The target is a tetratricopeptide repeat protein from Microbacterium, or possibly one domain of it. Its site is a largely helical surface that mixes nonpolar side chains with polar and charged ones. All structures and binding effects described here are computed, and none has been measured.

Target sequence: MGQTVAALRPLLEKHPNDARVLFEVADAFDVSGEPALARIYYRRALDNGASGDLRRRCLLQLSATLSTLGLPAESGEAIAQAREEFPQSVAVGAFAALSLPAEGRRDAAIGSLIMLLTDLVTAEELVRYKPELRATAEYLISLDLATDR

Starting binder, a 72-residue minibinder: SDRAEELLREAMKRLREASRNPDENVDGLIIGVVAMLVIALKAPGYEELREALRKTNPEAAEIVEEILEAED

Folding the sequences together gives this model.
């Protein structure tokens, strides 16, 4: 997981089309500050059949890498696909929300995170405030949609 | 505010790091981050969320208390 590209090279040579190996190589490039190369290997992992939890993680890391590369449209496509395929994933919802500030949509990010909280929290002390929190979240989200800038 | 933007940046950093580890449970991390944002923004119900956070995640609660004190 935290291995370097050099450490992973023998495994990549032995299994050049294994989706998990490709993902680990992509992650290593990302951590080492090589997002352009990370992007290539994340896409190869997806093209070579990354599925289930690996696919979810790959889509999420790819979206963050694309945002770092200044490619917000492609980042948004990766997030949208992750949301379609993994609609119950809290991590996908959080990545989607936390990608919004880089697009200037800070209020929508906060509103989306509050919405996630209302879905996750079961503590009795908070249940009665869920409608107010949802209303606040919806209001914050609507502010960004009203300002088409 | 600058506080909210700092929390969002740190939250993204931590979420990325946690999501690299397949064994990591990110639900608790996300709940903690969002709770800190709700408390810092003093959204409806924040006082009760504050007390609930102290019981369930004392480290996050301490961070929130420091943030709230720094704004005074």
């Amino acid at each position: 997981m935290g291995q370097t590209v050099a450490a992973l090279r023998p495994l990549l040579e032995k299994h050049p089309n294994d989706a998990r190996v490709l993902f680990e190589v992509a992650d290593a490039f990302d951590v080492s500050g090589e997002p352009a190369l990370a992007r290539i290997y994340y896409r190869r992992a997806l093209d070579n059949g990354a599925s289930g939890d690996l696919r979810r993680r790959c889509l999420l890391q790819l979206s963050a890498t694309l945002s770092t590369l200044g490619l917000p449209a492609e980042s948004g496509e990766a997030i949208a696909q992750a949301r379609e395929e993994f609609p119950q994933s809290v991590a996908v919802g959080a990545f989607a929300a936390l990608s919004l500030p880089a697009e200037g949509r800070r209020d929508a990010a906060i509103g989306s995170l509050i919405m996630l909280l209302t879905d996750l929290v079961t503590a009795e002390e908070l249940v009665r405030y869920k409608p107010e929190l949802r209303a606040t979240a919806e209001y914050l989200i609507s502010l960004d949609l009203a300002t088409d800038r | 505010s600058d506080r909210a933007e700092e929390l969002l940046r740190e939250a993204m950093k931590r979420l990325r790091e946690a999501s690299r580890n397949p064994d990591e449970n990110v639900d608790g991390l996300i709940i903690g981050v969002v709770a800190m944002l709700v408390i810092a923004l003093k959204a409806p119900g924040y006082e009760e969320l504050r007390e609930a956070l102290r019981k369930t995640n004392p480290e996050a609660a301490e961070i929130v208390e420091e943030i709230l004190e720094a704004e005074d």

The starting binder has no reliably modelled placement on the target. It is the first reference, the design against which variants are compared until one improves on it.

The first variant has aspartate in place of binder Ile30, in helix 2, and lysine in place of Glu65, in helix 4. Predicted affinity is lower. Neither design settles into a dependable pose, so contacts cannot explain the difference, and both changes are dropped.

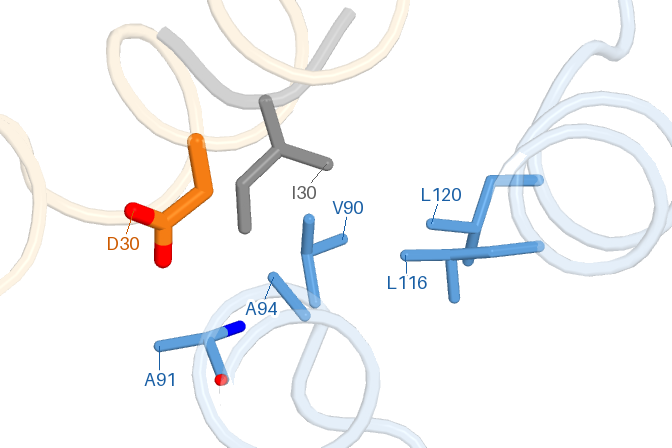
Aspartate in place of binder Ile30 near target Val90, Ala91 and Ala94, with the old side chain gray, the new one orange and target residues blue. Here and below, any dashes link polar atoms that lie close in one sampled model; the text counts only contacts that most of the models share.

Methionine in place of Ser19, isoleucine in place of Val38 and asparagine in place of Asp72 are together expected to enhance affinity. A defined complex now emerges. Met19, in helix 1, lies against target Arg57, Ala91 and Phe95, and its backbone hydrogen-bonds to Arg57. Ile38, in helix 2, meets target Leu133, while the terminal Asn72 makes no lasting contact. Added nonpolar surface plausibly helps seat the binder, though no change is tested alone. This variant becomes the reference.

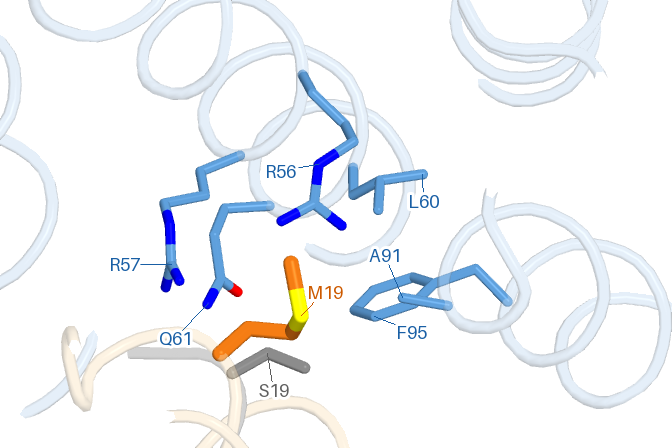
Methionine in place of binder Ser19, with target Arg57, Ala91 and Phe95.

With valine in place of Leu8 and serine in place of Glu48, predicted affinity is lower. In the reference, Leu8 of helix 1 rests on target Leu98 and Ile110, and Glu48 of helix 3 on target Glu125 and Tyr129. The variant cannot be placed reliably, perhaps because the shorter side chains fall short of these partners, and it is discarded.

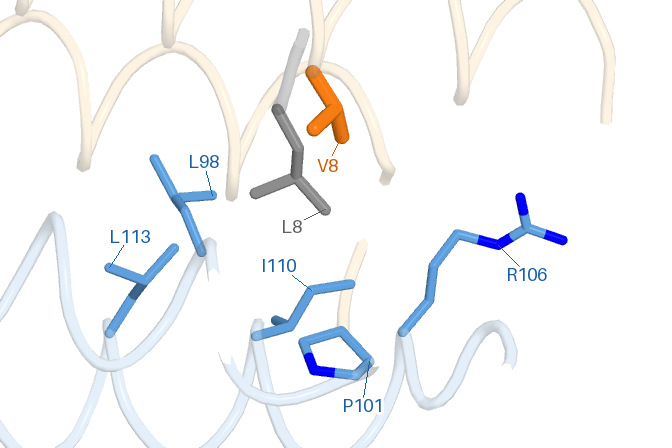
Valine in place of binder Leu8, with target Leu98, Pro101 and Ile110.

Isoleucine in place of Ala43 gives higher predicted affinity. The alanine, in a binder loop, has no persistent partner, whereas isoleucine reaches target Ile114 and Thr136. Binder Leu8 also gains target Pro101. The new nonpolar packing apparently outweighs the loss of a salt bridge from binder Glu5 to target Arg106, and of contacts from binder Val26 and Val34 to target Ala91 and Ile114, respectively. Ile43 is carried forward.

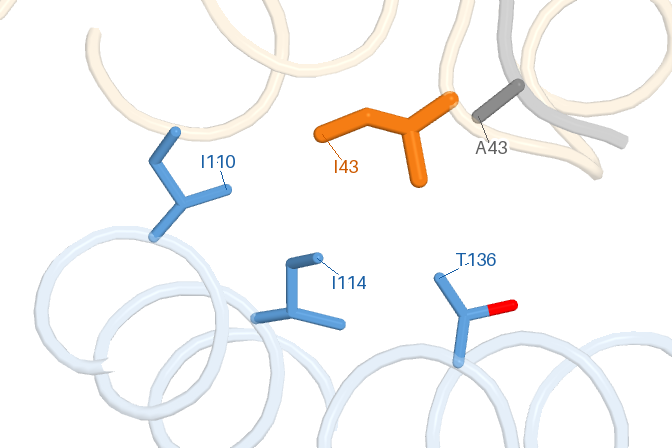
Isoleucine in place of binder Ala43 near target Ile114 and Thr136, with the old binder laid onto the new pose.

Aspartate in place of Asn25 leaves predicted affinity essentially unchanged. Neither residue at this loop position engages the target consistently. Binder Glu48 comes close to the like-charged target Glu132, with no evident net cost. The reference keeps Asn25.

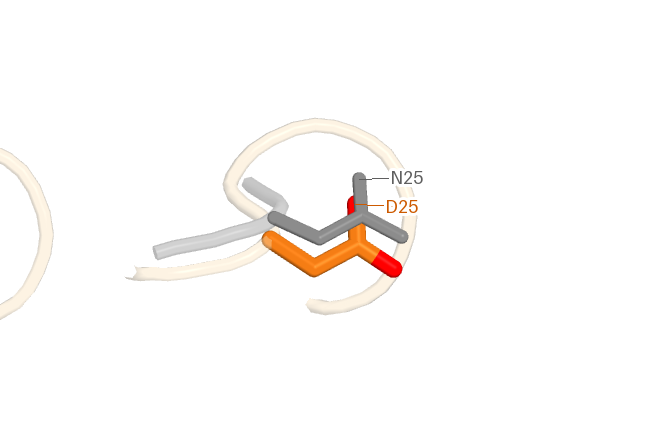
Aspartate in place of binder Asn25, with no target residue close enough to be drawn.

Arginine in place of Met12, aspartate in place of Met19 and glutamate in place of Asp27 are jointly expected to reduce affinity. Met12, in helix 1, covers target Ala64, Phe95 and Leu98; arginine keeps only Leu98 and adds a hydrogen bond to target Ser67. Asp19 retains Phe95 and forms a salt bridge with target Arg56, but gives up Arg57 and Ala91. Glu27, in helix 2, keeps target Val90 and adds Leu120. The new polar bonds seem a poor exchange for the methionines' packing, and the variant is rejected.

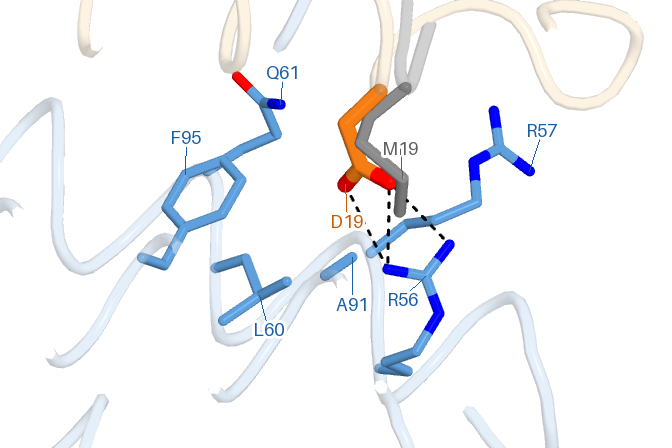
Aspartate in place of binder Met19, with target Arg56, Arg57 and Phe95.

When glutamate in place of Asp27 is paired instead with glutamate in place of Ala70, predicted affinity is higher. Binder residue 27 touches target Val90 both before and after, and residue 70, in helix 4, stays clear of the interface, so contacts do not account for the gain. The result does suggest that the methionine replacements caused the preceding decline. Both glutamates enter the reference.

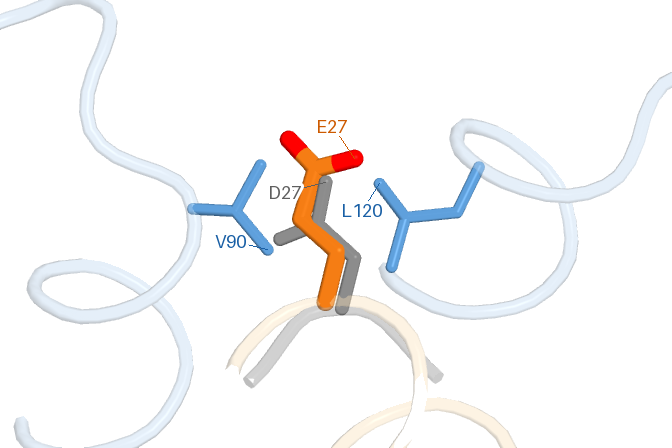
Glutamate in place of binder Asp27, with target Val90 and Leu120.

Glutamine in place of Glu5, methionine in place of Arg16 and lysine in place of Glu27 make predicted affinity much lower. No dependable pose remains. In the reference, Arg16 of helix 1 forms a salt bridge with target Asp30, hydrogen-bonds to Gln61 and Thr65, and lies along Ala64 and Phe95. Methionine cannot supply those side-chain bonds, a likely cause of the loss, although the changes at binder Glu5, beside target Arg106, and Glu27, beside target Val90, may contribute. None is kept.

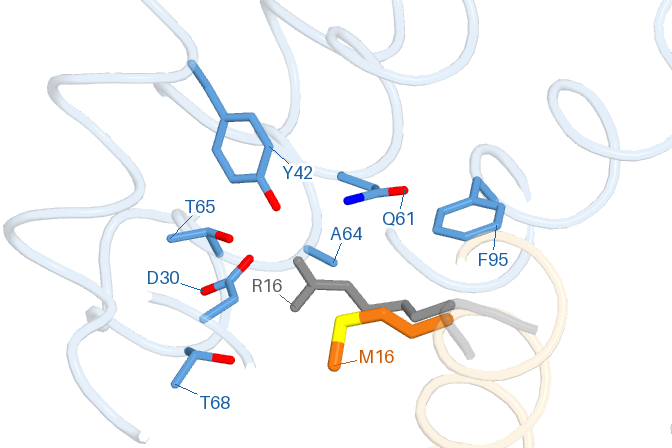
Methionine in place of binder Arg16, with target Asp30, Gln61, Thr65 and Phe95.

On its own, tryptophan in place of Met19 is expected to reduce affinity sharply. The ring keeps the methionine's partners and adds target Arg56 and Leu60. However, binder Leu8 and Ala11 lose target Leu98, and the backbone of binder Arg16 loses its hydrogen bond to target Gln61. The bulky ring probably shifts helix 1, so that local gains cost contacts further along it. Met19 stays.

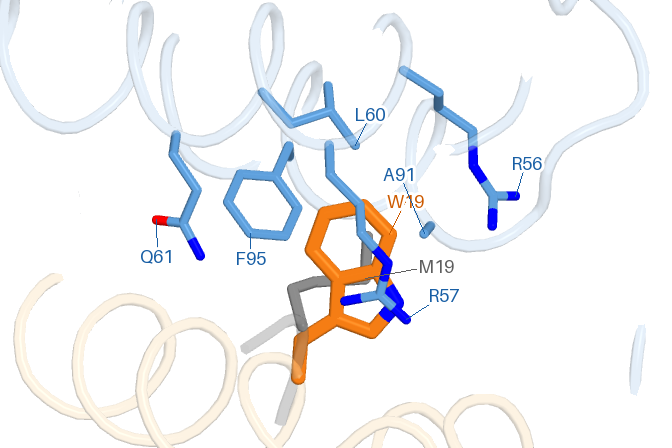
Tryptophan in place of binder Met19, with target Arg56, Arg57, Leu60 and Phe95.

For tryptophan in place of Glu27 together with aspartate in place of Val34, predicted affinity is far lower. The modelled complex becomes unreliable. Val34, in helix 2, normally sits against target Leu113 and Leu117, where a carboxylate would shed water without finding a polar partner. Crowding by Trp27 near target Val90 is also possible. The reference stands.

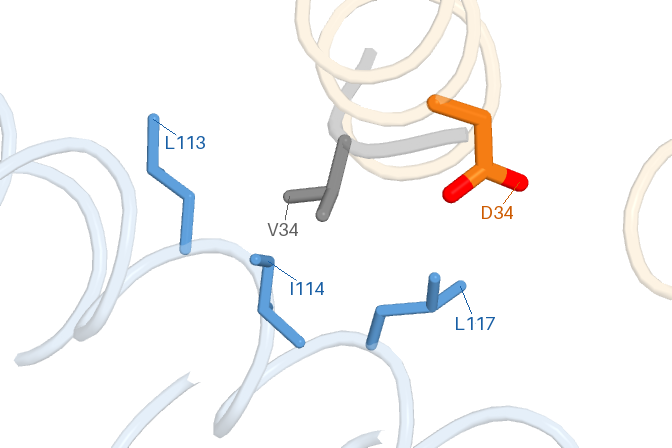
Aspartate in place of binder Val34, with target Leu113, Ile114 and Leu117.

Tyrosine in place of Ile31, lysine in place of Leu37 and glutamine in place of Glu48 are expected to reduce affinity greatly. This variant also lacks a trustworthy placement. In the reference, Ile31 of helix 2 fits against target Leu117, Leu120 and Val121, Leu37 grazes target Leu113, and Glu48 leans on target Tyr129. A large ring and a new charge may both suit this aliphatic surface poorly, but their effects cannot be separated. All three changes are dropped.

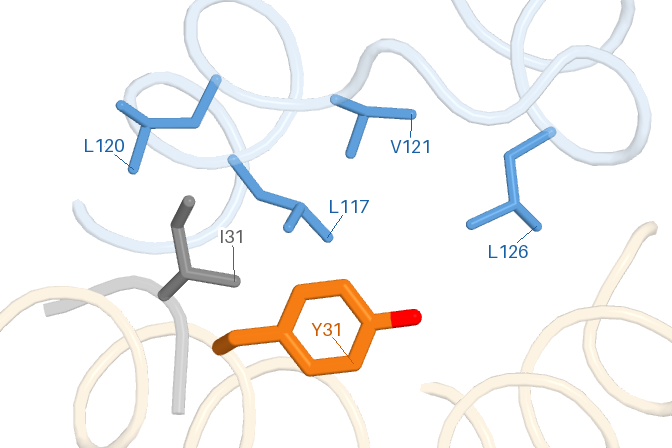
Tyrosine in place of binder Ile31, with target Leu117, Leu120 and Val121.

A variant carrying arginine in place of Met12 and glutamate in place of Ile31 has much lower predicted affinity. Arg12 again holds target Leu98 while losing Ala64 and Phe95. Glu31 holds target Leu117 while losing Leu120 and Val121. Introducing charge at two nonpolar patches is the likely problem, and a regained contact between binder Val26 and target Ala91 does not rescue it. The variant is set aside.

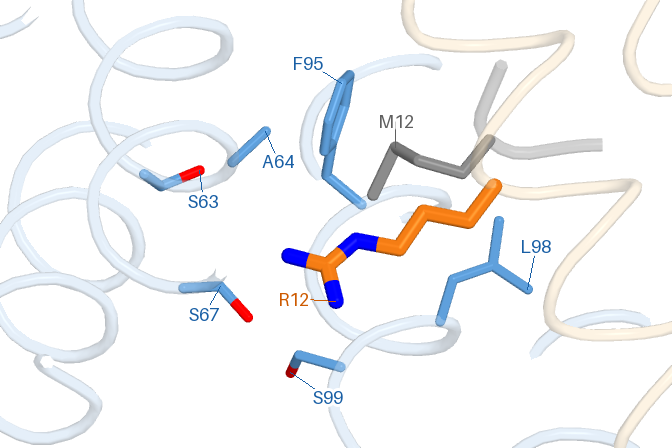
Arginine in place of binder Met12, with target Ala64, Ser67, Phe95 and Leu98.

With threonine in place of Arg20 and histidine in place of Pro44, predicted affinity is considerably lower. The pose becomes uncertain. Arg20, in helix 1, ordinarily forms a salt bridge with target Asp27 and touches target Val31, and threonine has neither its charge nor its reach. Pro44 only brushes target Glu132 and Leu133, but it may help shape the binder loop that carries Ile43. Neither change is retained.

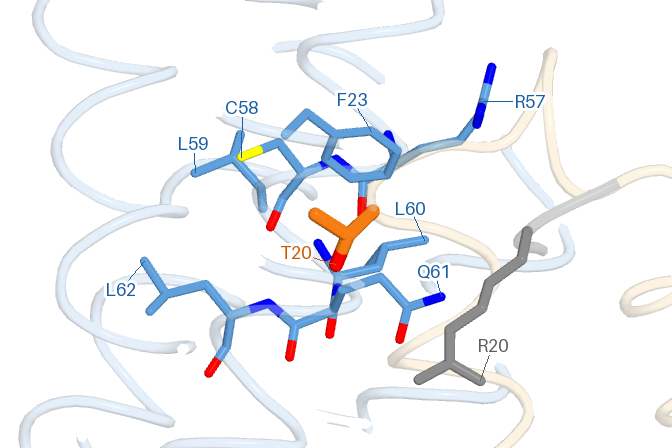
Threonine in place of binder Arg20, with the variant laid onto the earlier design's pose and target Phe23 and Arg57 to Leu62 drawn.

Alanine in place of Leu29 and glycine in place of Met36 are expected to enhance affinity greatly. Neither helix 2 position contacts the target steadily, before or after. Along the same helix, however, binder Ile30 gains target Ala91, Ile38 gains Leu117 and Leu41 gains Ile110. Binder Leu8, Met19 and Ala52 lose target Leu98, Ala91 and Leu126, respectively. The smaller residues may let helix 2 settle more snugly, an indirect effect that cannot be assigned to either alone. This becomes the reference.

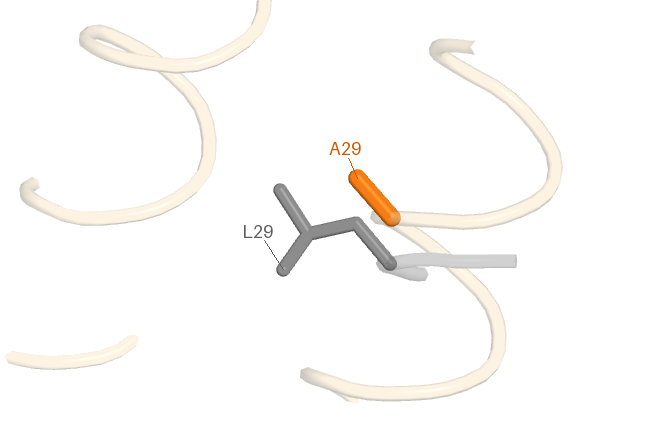
Alanine in place of binder Leu29, with no target residue close enough to be drawn.

Aspartate in place of Leu37, lysine in place of Glu48 and arginine in place of Ala52 yield far lower predicted affinity. Leu37 now rests on target Ile110, a contact that aspartate forfeits. In helix 3, Lys48 still meets target Tyr129, and Arg52 keeps target Glu125 and adds a hydrogen bond to its backbone. Binder Ile31 and Ile43 also lose target Val121 and Ile114, respectively. Lost nonpolar packing appears to dominate, and the changes are discarded.

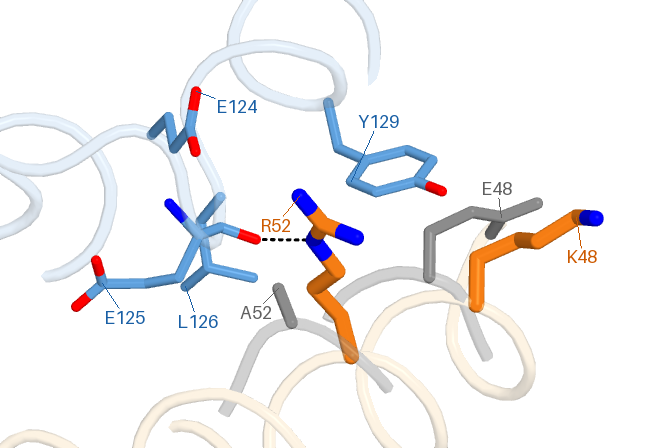
Arginine in place of binder Ala52 and lysine in place of Glu48, with target Glu125 and Tyr129.

Glycine in place of Ala11, combined with isoleucine in place of Glu48, is expected to reduce affinity. Binder residue 11 still just skims target Leu98, and residue 48 still meets target Tyr129, so the direct contacts explain little. Elsewhere binder Leu8 regains target Leu98, but Leu41, Pro44 and Ala52 lose target Ile110, Glu132 and Glu125, respectively. Glycine may loosen helix 1, or isoleucine may nudge helix 3. The reference is unchanged.

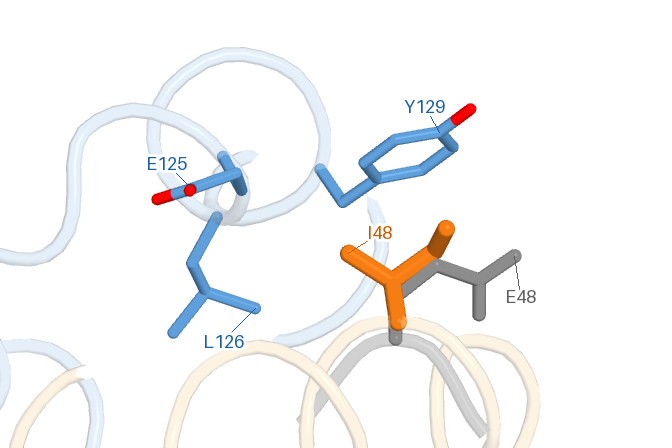
Isoleucine in place of binder Glu48, with target Glu125, Leu126 and Tyr129.

The best design overall carries Met19, Glu27, Ala29, Gly36, Ile38, Ile43, Glu70 and Asn72. Its predicted affinity is far higher than that of the starting binder, and its interface is modelled with confidence.

Final binder: SDRAEELLREAMKRLREAMRNPDENVEGAIIGVVAGLIIALKIPGYEELREALRKTNPEAAEIVEEILEEEN

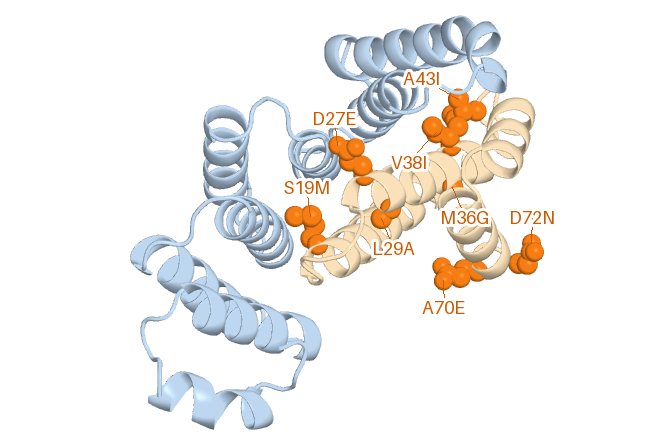
The whole final complex, with the target pale blue, the binder pale orange and side chains that differ from the start as orange spheres.

For this target, the predictions favor a broad nonpolar face with a polar anchor at one edge. On binder helix 1, they favor leucine at 8 against target Pro101 and Ile110, and methionine at 12, leucine at 15 and methionine at 19 around target Phe95. Arginines at binder positions 16 and 20 supply the anchor, pairing with target Asp27 and Asp30, while Arg16 also hydrogen-bonds to target Gln61 and Thr65.

On helix 2, aliphatic side chains at binder positions 30, 31, 34, 37, 38 and 41 cover target Val90, Ala91 and Ala94 and the stretch from Ile110 to Val121. Isoleucine at 43 extends this face to target Ile114 and Thr136, and is the only favorable change tested alone. Small residues at 29 and 36 are favored as a pair, as are glutamates at 27 and 70. On helix 3, binder Leu49 meets target Leu117 and Leu126, and glutamate is the safest choice at 48, beside target Tyr129, although it is never replaced in isolation.

The predictions disfavor tryptophan at binder position 19. Less certainly, because the changes come in groups, they disfavor charge on the nonpolar face, an aromatic ring at 31, a shorter side chain at 8 and removal of either anchoring arginine. In these models, a new hydrogen bond or salt bridge does not make up for lost nonpolar packing.